A minibinder for a Maricaulaceae Xcc1710-like domain-containing protein

The surface our binder covers is a patch of helices, strands and loops, where leucines, valines and a phenylalanine lie among charged side chains. It belongs to an Xcc1710-like domain-containing protein from Maricaulaceae, and the binder meets it with two helices and two strands.

Here is the target, possibly one domain of the full protein: MASELRVPAIDAFGDGGFRIGGVRKDGATLILDGAARAWTGAPDSPAGLAPEHFDDLIGARLRPDVVVLGAGARLVHPPADVRRAFREAGIGLEVMDTGSACRAYNLLASEARRVYAALLPV

And here is the 70-residue starting binder: SDEEEFRANKAAIEVIAKYAAKAYEIVPSEGGEGRGKPKEDSEEEKREIREGFEEWWRMREAIHEKFKNQ

Co-folded model of the target and the binder:
Amino acid sequence: MASELRVPAIDAFGDGGFRIGGVRKDGATLILDGAARAWTGAPDSPAGLAPEHFDDLIGARLRPDVVVLGAGARLVHPPADVRRAFREAGIGLEVMDTGSACRAYNLLASEARRVYAALLPV
Amino acid sequence: SDEEEFRANKAAIEVIAKYAAKAYEIVPSEGGEGRGKPKEDSEEEKREIREGFEEWWRMREAIHEKFKNQ
């Protein structure tokens, strides 16, 4: 069996942004359907998150199996109503520091599952 | 309860984070870019990563079933 090189979907993070598919995105970033866009209105910290910050992900035409939340430099959990919104939508929510979230997104995107991301910068 | 669900979610997150770190390397840098590297895995590494993903998925499904009506 031949090995193939694995190329990460998110190939860099830091300095307030991300490199996704070779393209720099500054600031908080959403990834839907493999495409990055600005996460407009994202707070500086997960403590300021509310369900409406995830409307584009929860209401996406192609519903994800899971959303990966990059919480910044350290794991800080969002308020309980955010987790409840994802539970009610039937969408998994993985919360971790942004570096770990990028790696998790890369792994999940390489599998046969629909994954989106919501990433606070570091 | 919200605390019970929180702990269950934390356990699942730890599993996926472990296997994601084995599969992908991103090097953050202050004032610059960290860069993910292409990685070539042995067949044993591919199997280990696949099994870790499947373990995580089973945990996620179990969490959903347990807490969907709370």

Every structure and every effect on binding here comes from prediction, and none from measurement. Each round is compared with the parent, the best design so far.

We begin with I16L/G34L, in the binder's first helix and second strand, and predicted affinity rises sharply. I16 rests against target L107 and L108, whereas L16 reaches E94, M96, A104 and L108. L34 keeps glycine's backbone hydrogen bond to target F13 and adds side-chain packing there, although the binder loses backbone hydrogen bonds to target R6 and D11. Better nonpolar packing may outweigh those losses, but we cannot credit either leucine alone. This variant becomes the parent.

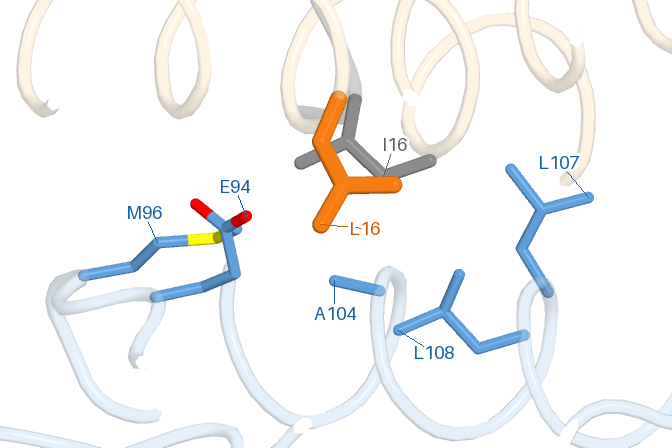
I16L is shown with the old side chain in gray, the new one in orange, and target E94, M96, A104, L107 and L108 in blue. Dashes in these pictures mark polar contacts in a single prediction; only those that persist from model to model count as bonds in the text.

Round two, F6E in the first helix, leaves predicted binding about unchanged. The phenylalanine lies against target H77, while glutamate finds no lasting partner, so that contact seems dispensable. We keep the parent.

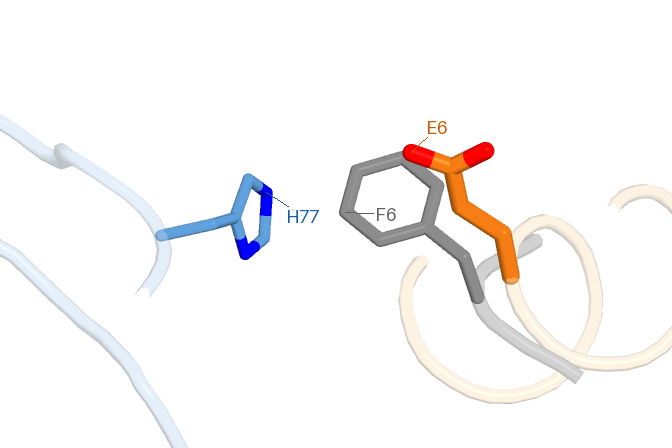
F6E is shown beside target H77.

With F67L, near the end of the second helix, predicted affinity falls steeply. F67 only grazes target R87, yet the leucine variant cannot be placed reliably on the target. So small a contact does not explain the loss.

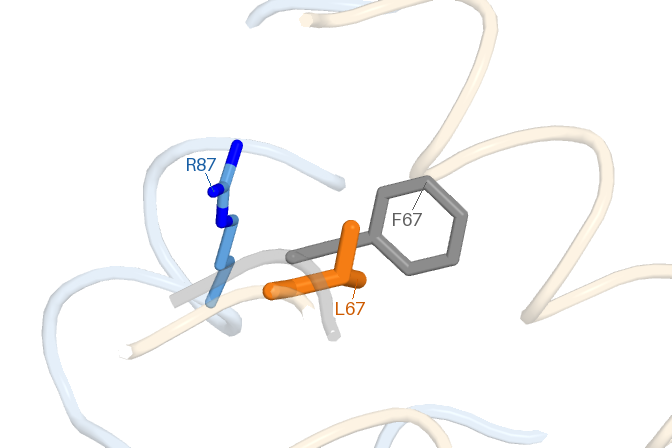
F67L is shown beside target R87.

Round four pairs R50M/F67Q in the second helix, and predicted binding is greatly reduced. In the parent these residues just brush target E111 and R87, respectively; the variant has no dependable bound arrangement. Position 67 is a suspect after the previous round, but the two effects cannot be separated.

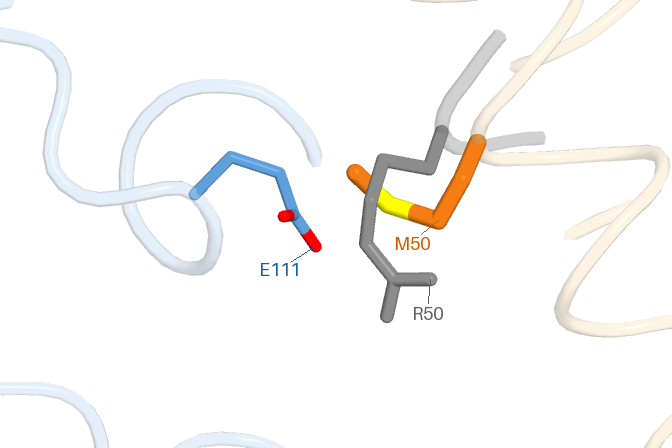
R50M is shown beside target E111.

Next is W56M, in the same helix, which ranks far lower. Tryptophan packs against target V66, E94 and L108 and donates a hydrogen bond to E94. With methionine, the binder's placement becomes uncertain, plausibly because both the broad ring and the donor are gone.

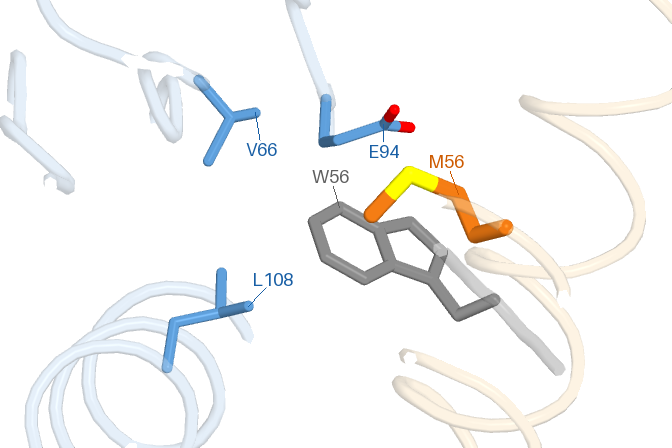
W56M is shown with target V66, E94 and L108.

For F6T/N9T, in the first helix, predicted affinity is lower. Binder F6 and N9 lie against target H77 and R83, respectively, but the threonines hardly reach R83, and binder E5 stops packing against target R87. Since position 6 tolerates glutamate, the cost may come from N9T, or from putting two beta-branched residues in a helix.

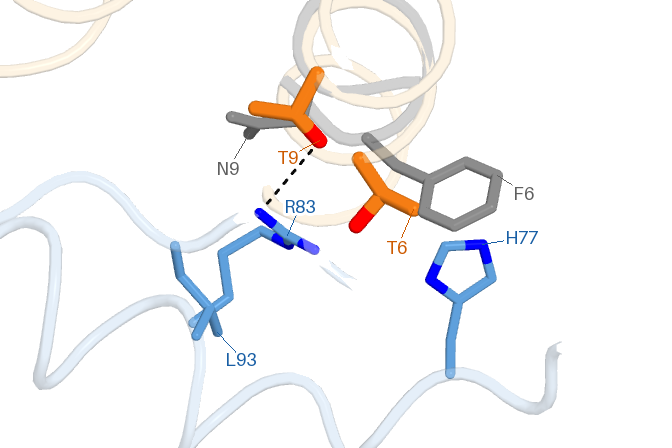
F6T/N9T is shown with target H77, R83 and L93.

Round seven is I13S, further along that helix, and predicted binding is greatly improved. Isoleucine lies across target E94, V95 and M96. Serine instead hydrogen-bonds to E94 through both backbone and side chain, and also to the backbone of V95. A small hydroxyl probably suits the polar groups of this strand better than a bulky, branched side chain does. I13S joins the parent.

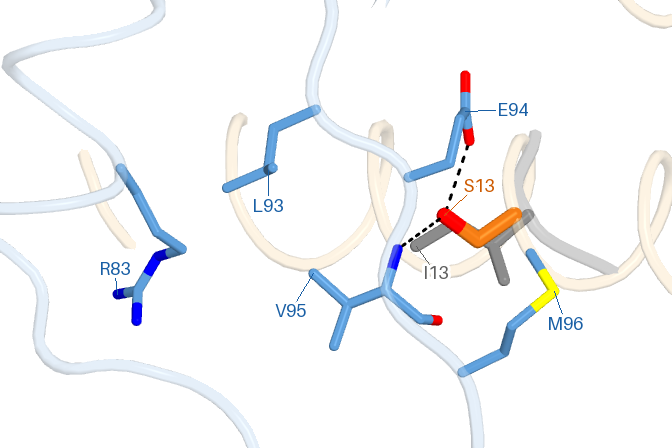
I13S is shown with target E94, V95 and M96.

D2W/Y24L, in the first helix and first strand, ranks lower. W2 exchanges a salt bridge to target R84 for packing against A80 and R83. L24 still meets target R103 and N106 and adds L5, but lacks tyrosine's contact with L107 and its hydrogen bond to the N106 backbone. Other strand contacts rearrange too. Either lost polar interaction could contribute.

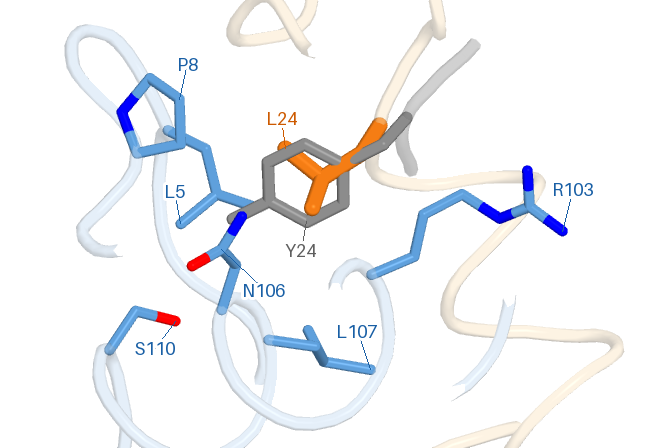
Y24L is shown with target L5, R103, N106 and L107.

After E33L, in the second strand, predicted affinity holds about level. Glutamate touches target A12 and forms salt bridges with R19 and R24, while leucine lies along A12, F13 and G14. Packing apparently makes up for the lost charge pairs, and the parent keeps E33.

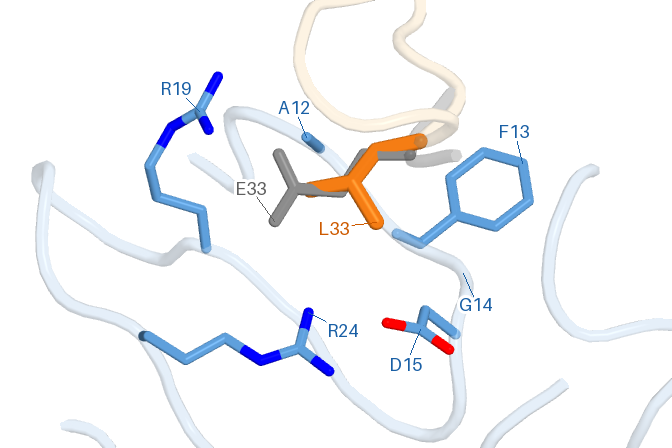
E33L is shown with target A12, F13, G14, R19 and R24.

Round ten tries F67L on the parent that carries S13, and predicted affinity falls. Leucine makes fuller contact with target R87 than phenylalanine does, but binder Q70 loses its backbone hydrogen bond to that arginine. Every variant lacking F67 has ranked lower, so the ring may help hold the binder's own end in place.

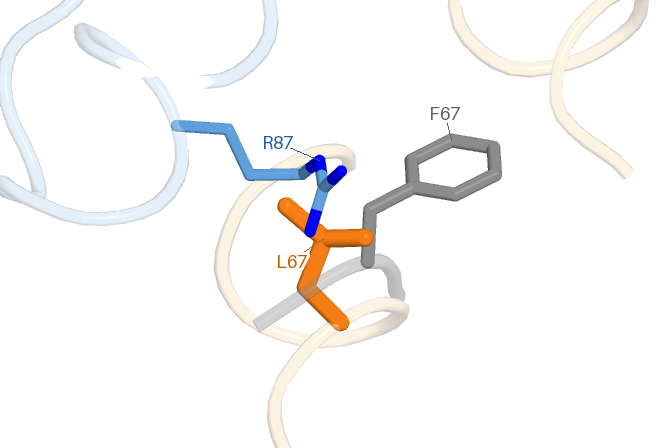
F67L is shown next to target R87.

With F6L, predicted binding is essentially unchanged. Leucine retains phenylalanine's contact with target R83 and gives up H77, which binder K10 now touches. Again the ring looks optional, though the parent stays as it is.

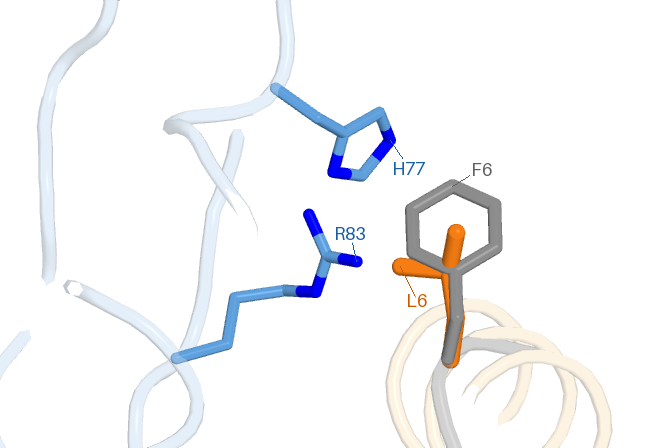
F6L is shown with target H77 and R83.

A12H/W56E puts one replacement in each binder helix, and predicted affinity is much lower. H12 hydrogen-bonds to target E94, which alanine scarcely reaches. E56, however, keeps none of tryptophan's contacts with target V66, E94 and L108. A carboxylate should be a poor match for this nonpolar and acidic patch, making W56E the likelier cause, although it is not tested alone.

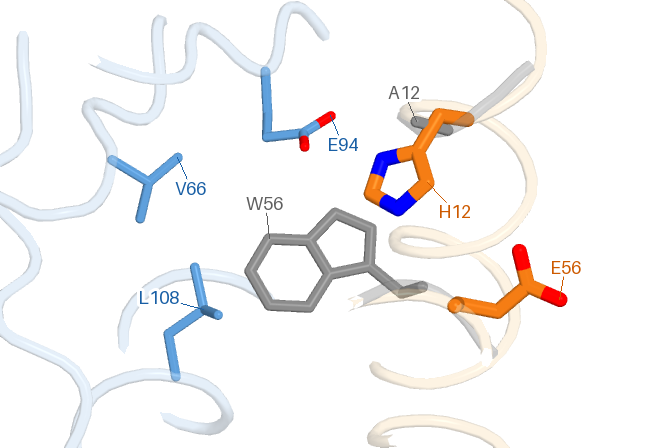
A12H/W56E is shown with target V66, E94 and L108.

Round thirteen brings S13G, and predicted binding is reduced. Glycine preserves the backbone hydrogen bond to target E94 but cannot make serine's side-chain bonds to E94 and V95. It offers nothing in exchange, and its flexibility may also loosen the helix.

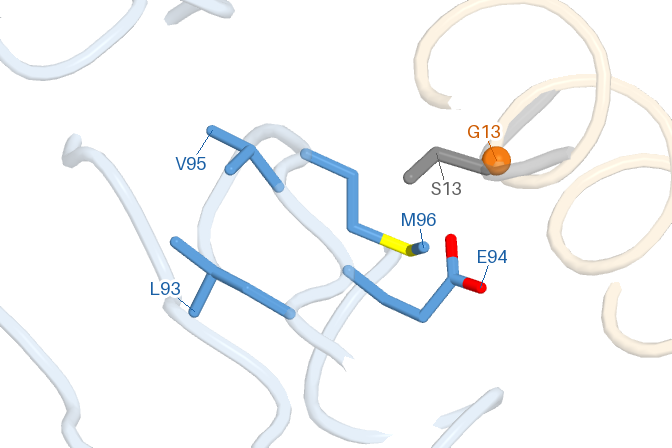
S13G is shown with target E94, V95 and M96.

L16F, in the first helix, ranks far lower. Leucine fits among target E94, A104 and L108, whereas the phenylalanine variant yields no trustworthy complex. This space accommodates leucine and, in the starting design, isoleucine, so a rigid ring is probably too large.

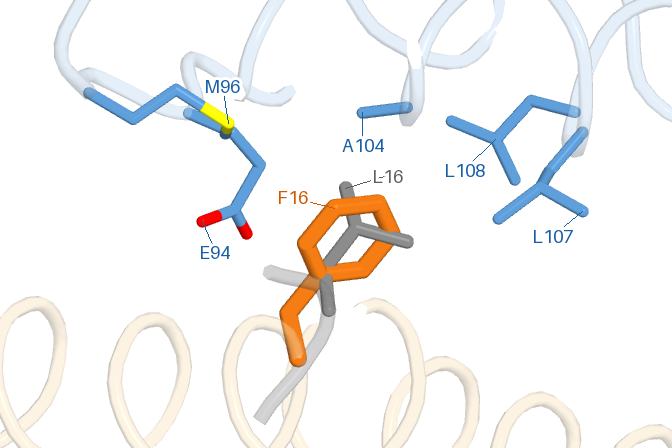
L16F is shown with target E94, A104 and L108.

For W56Y, predicted affinity stays about the same. Tyrosine keeps the hydrogen bond to target E94 and the packing against E94 and L108, while binder W57 takes over the contact with target V66. Set beside methionine and glutamate, this suggests that the position needs an aromatic ring bearing a donor. W56 remains in the parent.

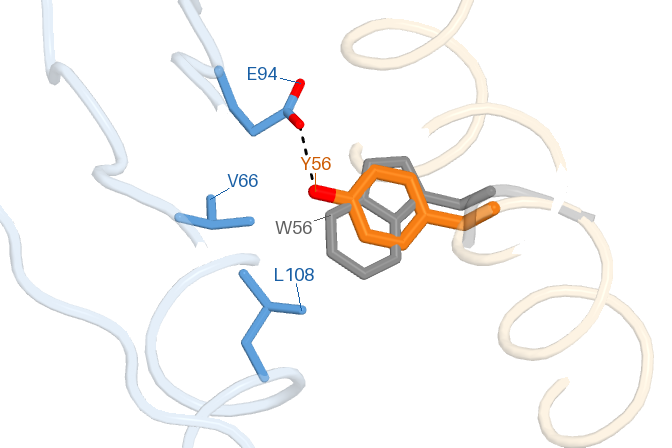
W56Y is shown with target V66, E94 and L108.

With A20L, in the first helix, predicted affinity falls a long way. Both side chains touch target R103, A104 and L107, but with leucine the binder shifts. New contacts form with target R83 and F13, while binder S13 loses two hydrogen bonds. The extra bulk seems to push the helix out of a close fit.

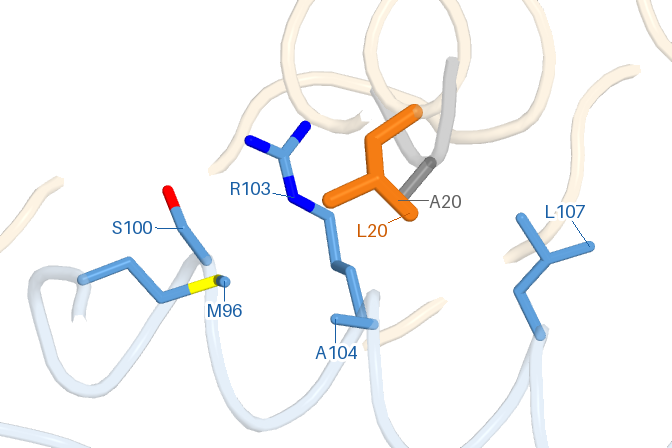
A20L is shown with target R103, A104 and L107.

Round seventeen is G36V, in the second strand, and predicted affinity is higher. Glycine only skims target D11. Valine makes a backbone-to-backbone hydrogen bond with it and packs against D11, F13 and R103, although binder Y24 loses a backbone hydrogen bond to R103 and binder R35 leaves target A12. Valine favors strand geometry, so it may steady the pairing as well as fill space. G36V is carried forward.

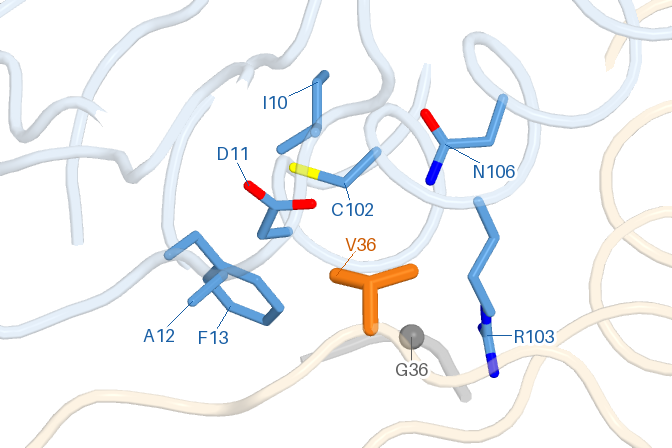
G36V is shown with target D11, F13 and R103.

S13R leaves predicted binding about where it was. Arginine gives up serine's hydrogen bonds and lies against target L75 and M96, and binder L16 also gains contact with M96. Those bonds are evidently one option among others, and part of serine's earlier advantage may come from removing an ill-fitting isoleucine. The parent keeps S13.

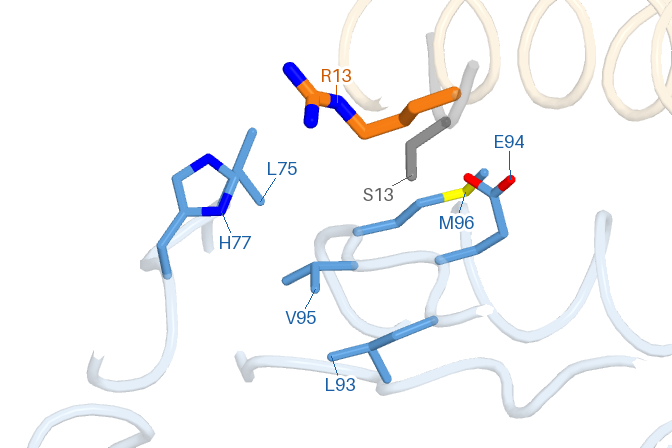
S13R is shown with target L75, E94, V95 and M96.

The best design overall carries I13S/I16L/G34L/G36V. It ranks far higher than the start, and its interface is predicted with confidence.

Its sequence is: SDEEEFRANKAASEVLAKYAAKAYEIVPSEGGELRVKPKEDSEEEKREIREGFEEWWRMREAIHEKFKNQ

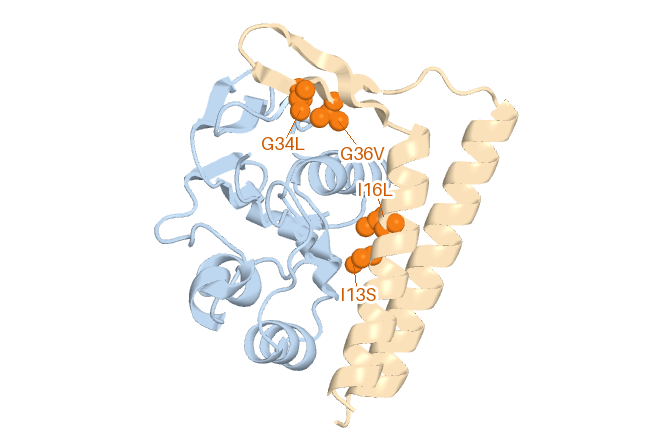
The whole final complex is shown with the target in pale blue, the binder in pale orange, and the I13S/I16L/G34L/G36V side chains as orange spheres.

So what does this target want from a binder? Against its helix from R103 to L108, the predictions favor a close nonpolar fit, with leucine at binder position 16 and alanine at 20. Around target E94, they favor an aromatic hydrogen-bond donor at 56, either tryptophan or tyrosine, and serine at 13, where arginine does about as well. Along target D11 to F13, they favor backbone pairing backed by nonpolar side chains: valine at 36 and leucine at 34, the latter introduced only together with L16. Binder Y24 is worth keeping, though its evidence also comes from a paired replacement, and so is F67, despite its slight contact.

Binder positions 6 and 33 appear more forgiving. For predicted affinity, the things to avoid are extra bulk at 16 or 20, isoleucine or glycine at 13, threonines at both 6 and 9, and the loss of the ring at 56 or 67.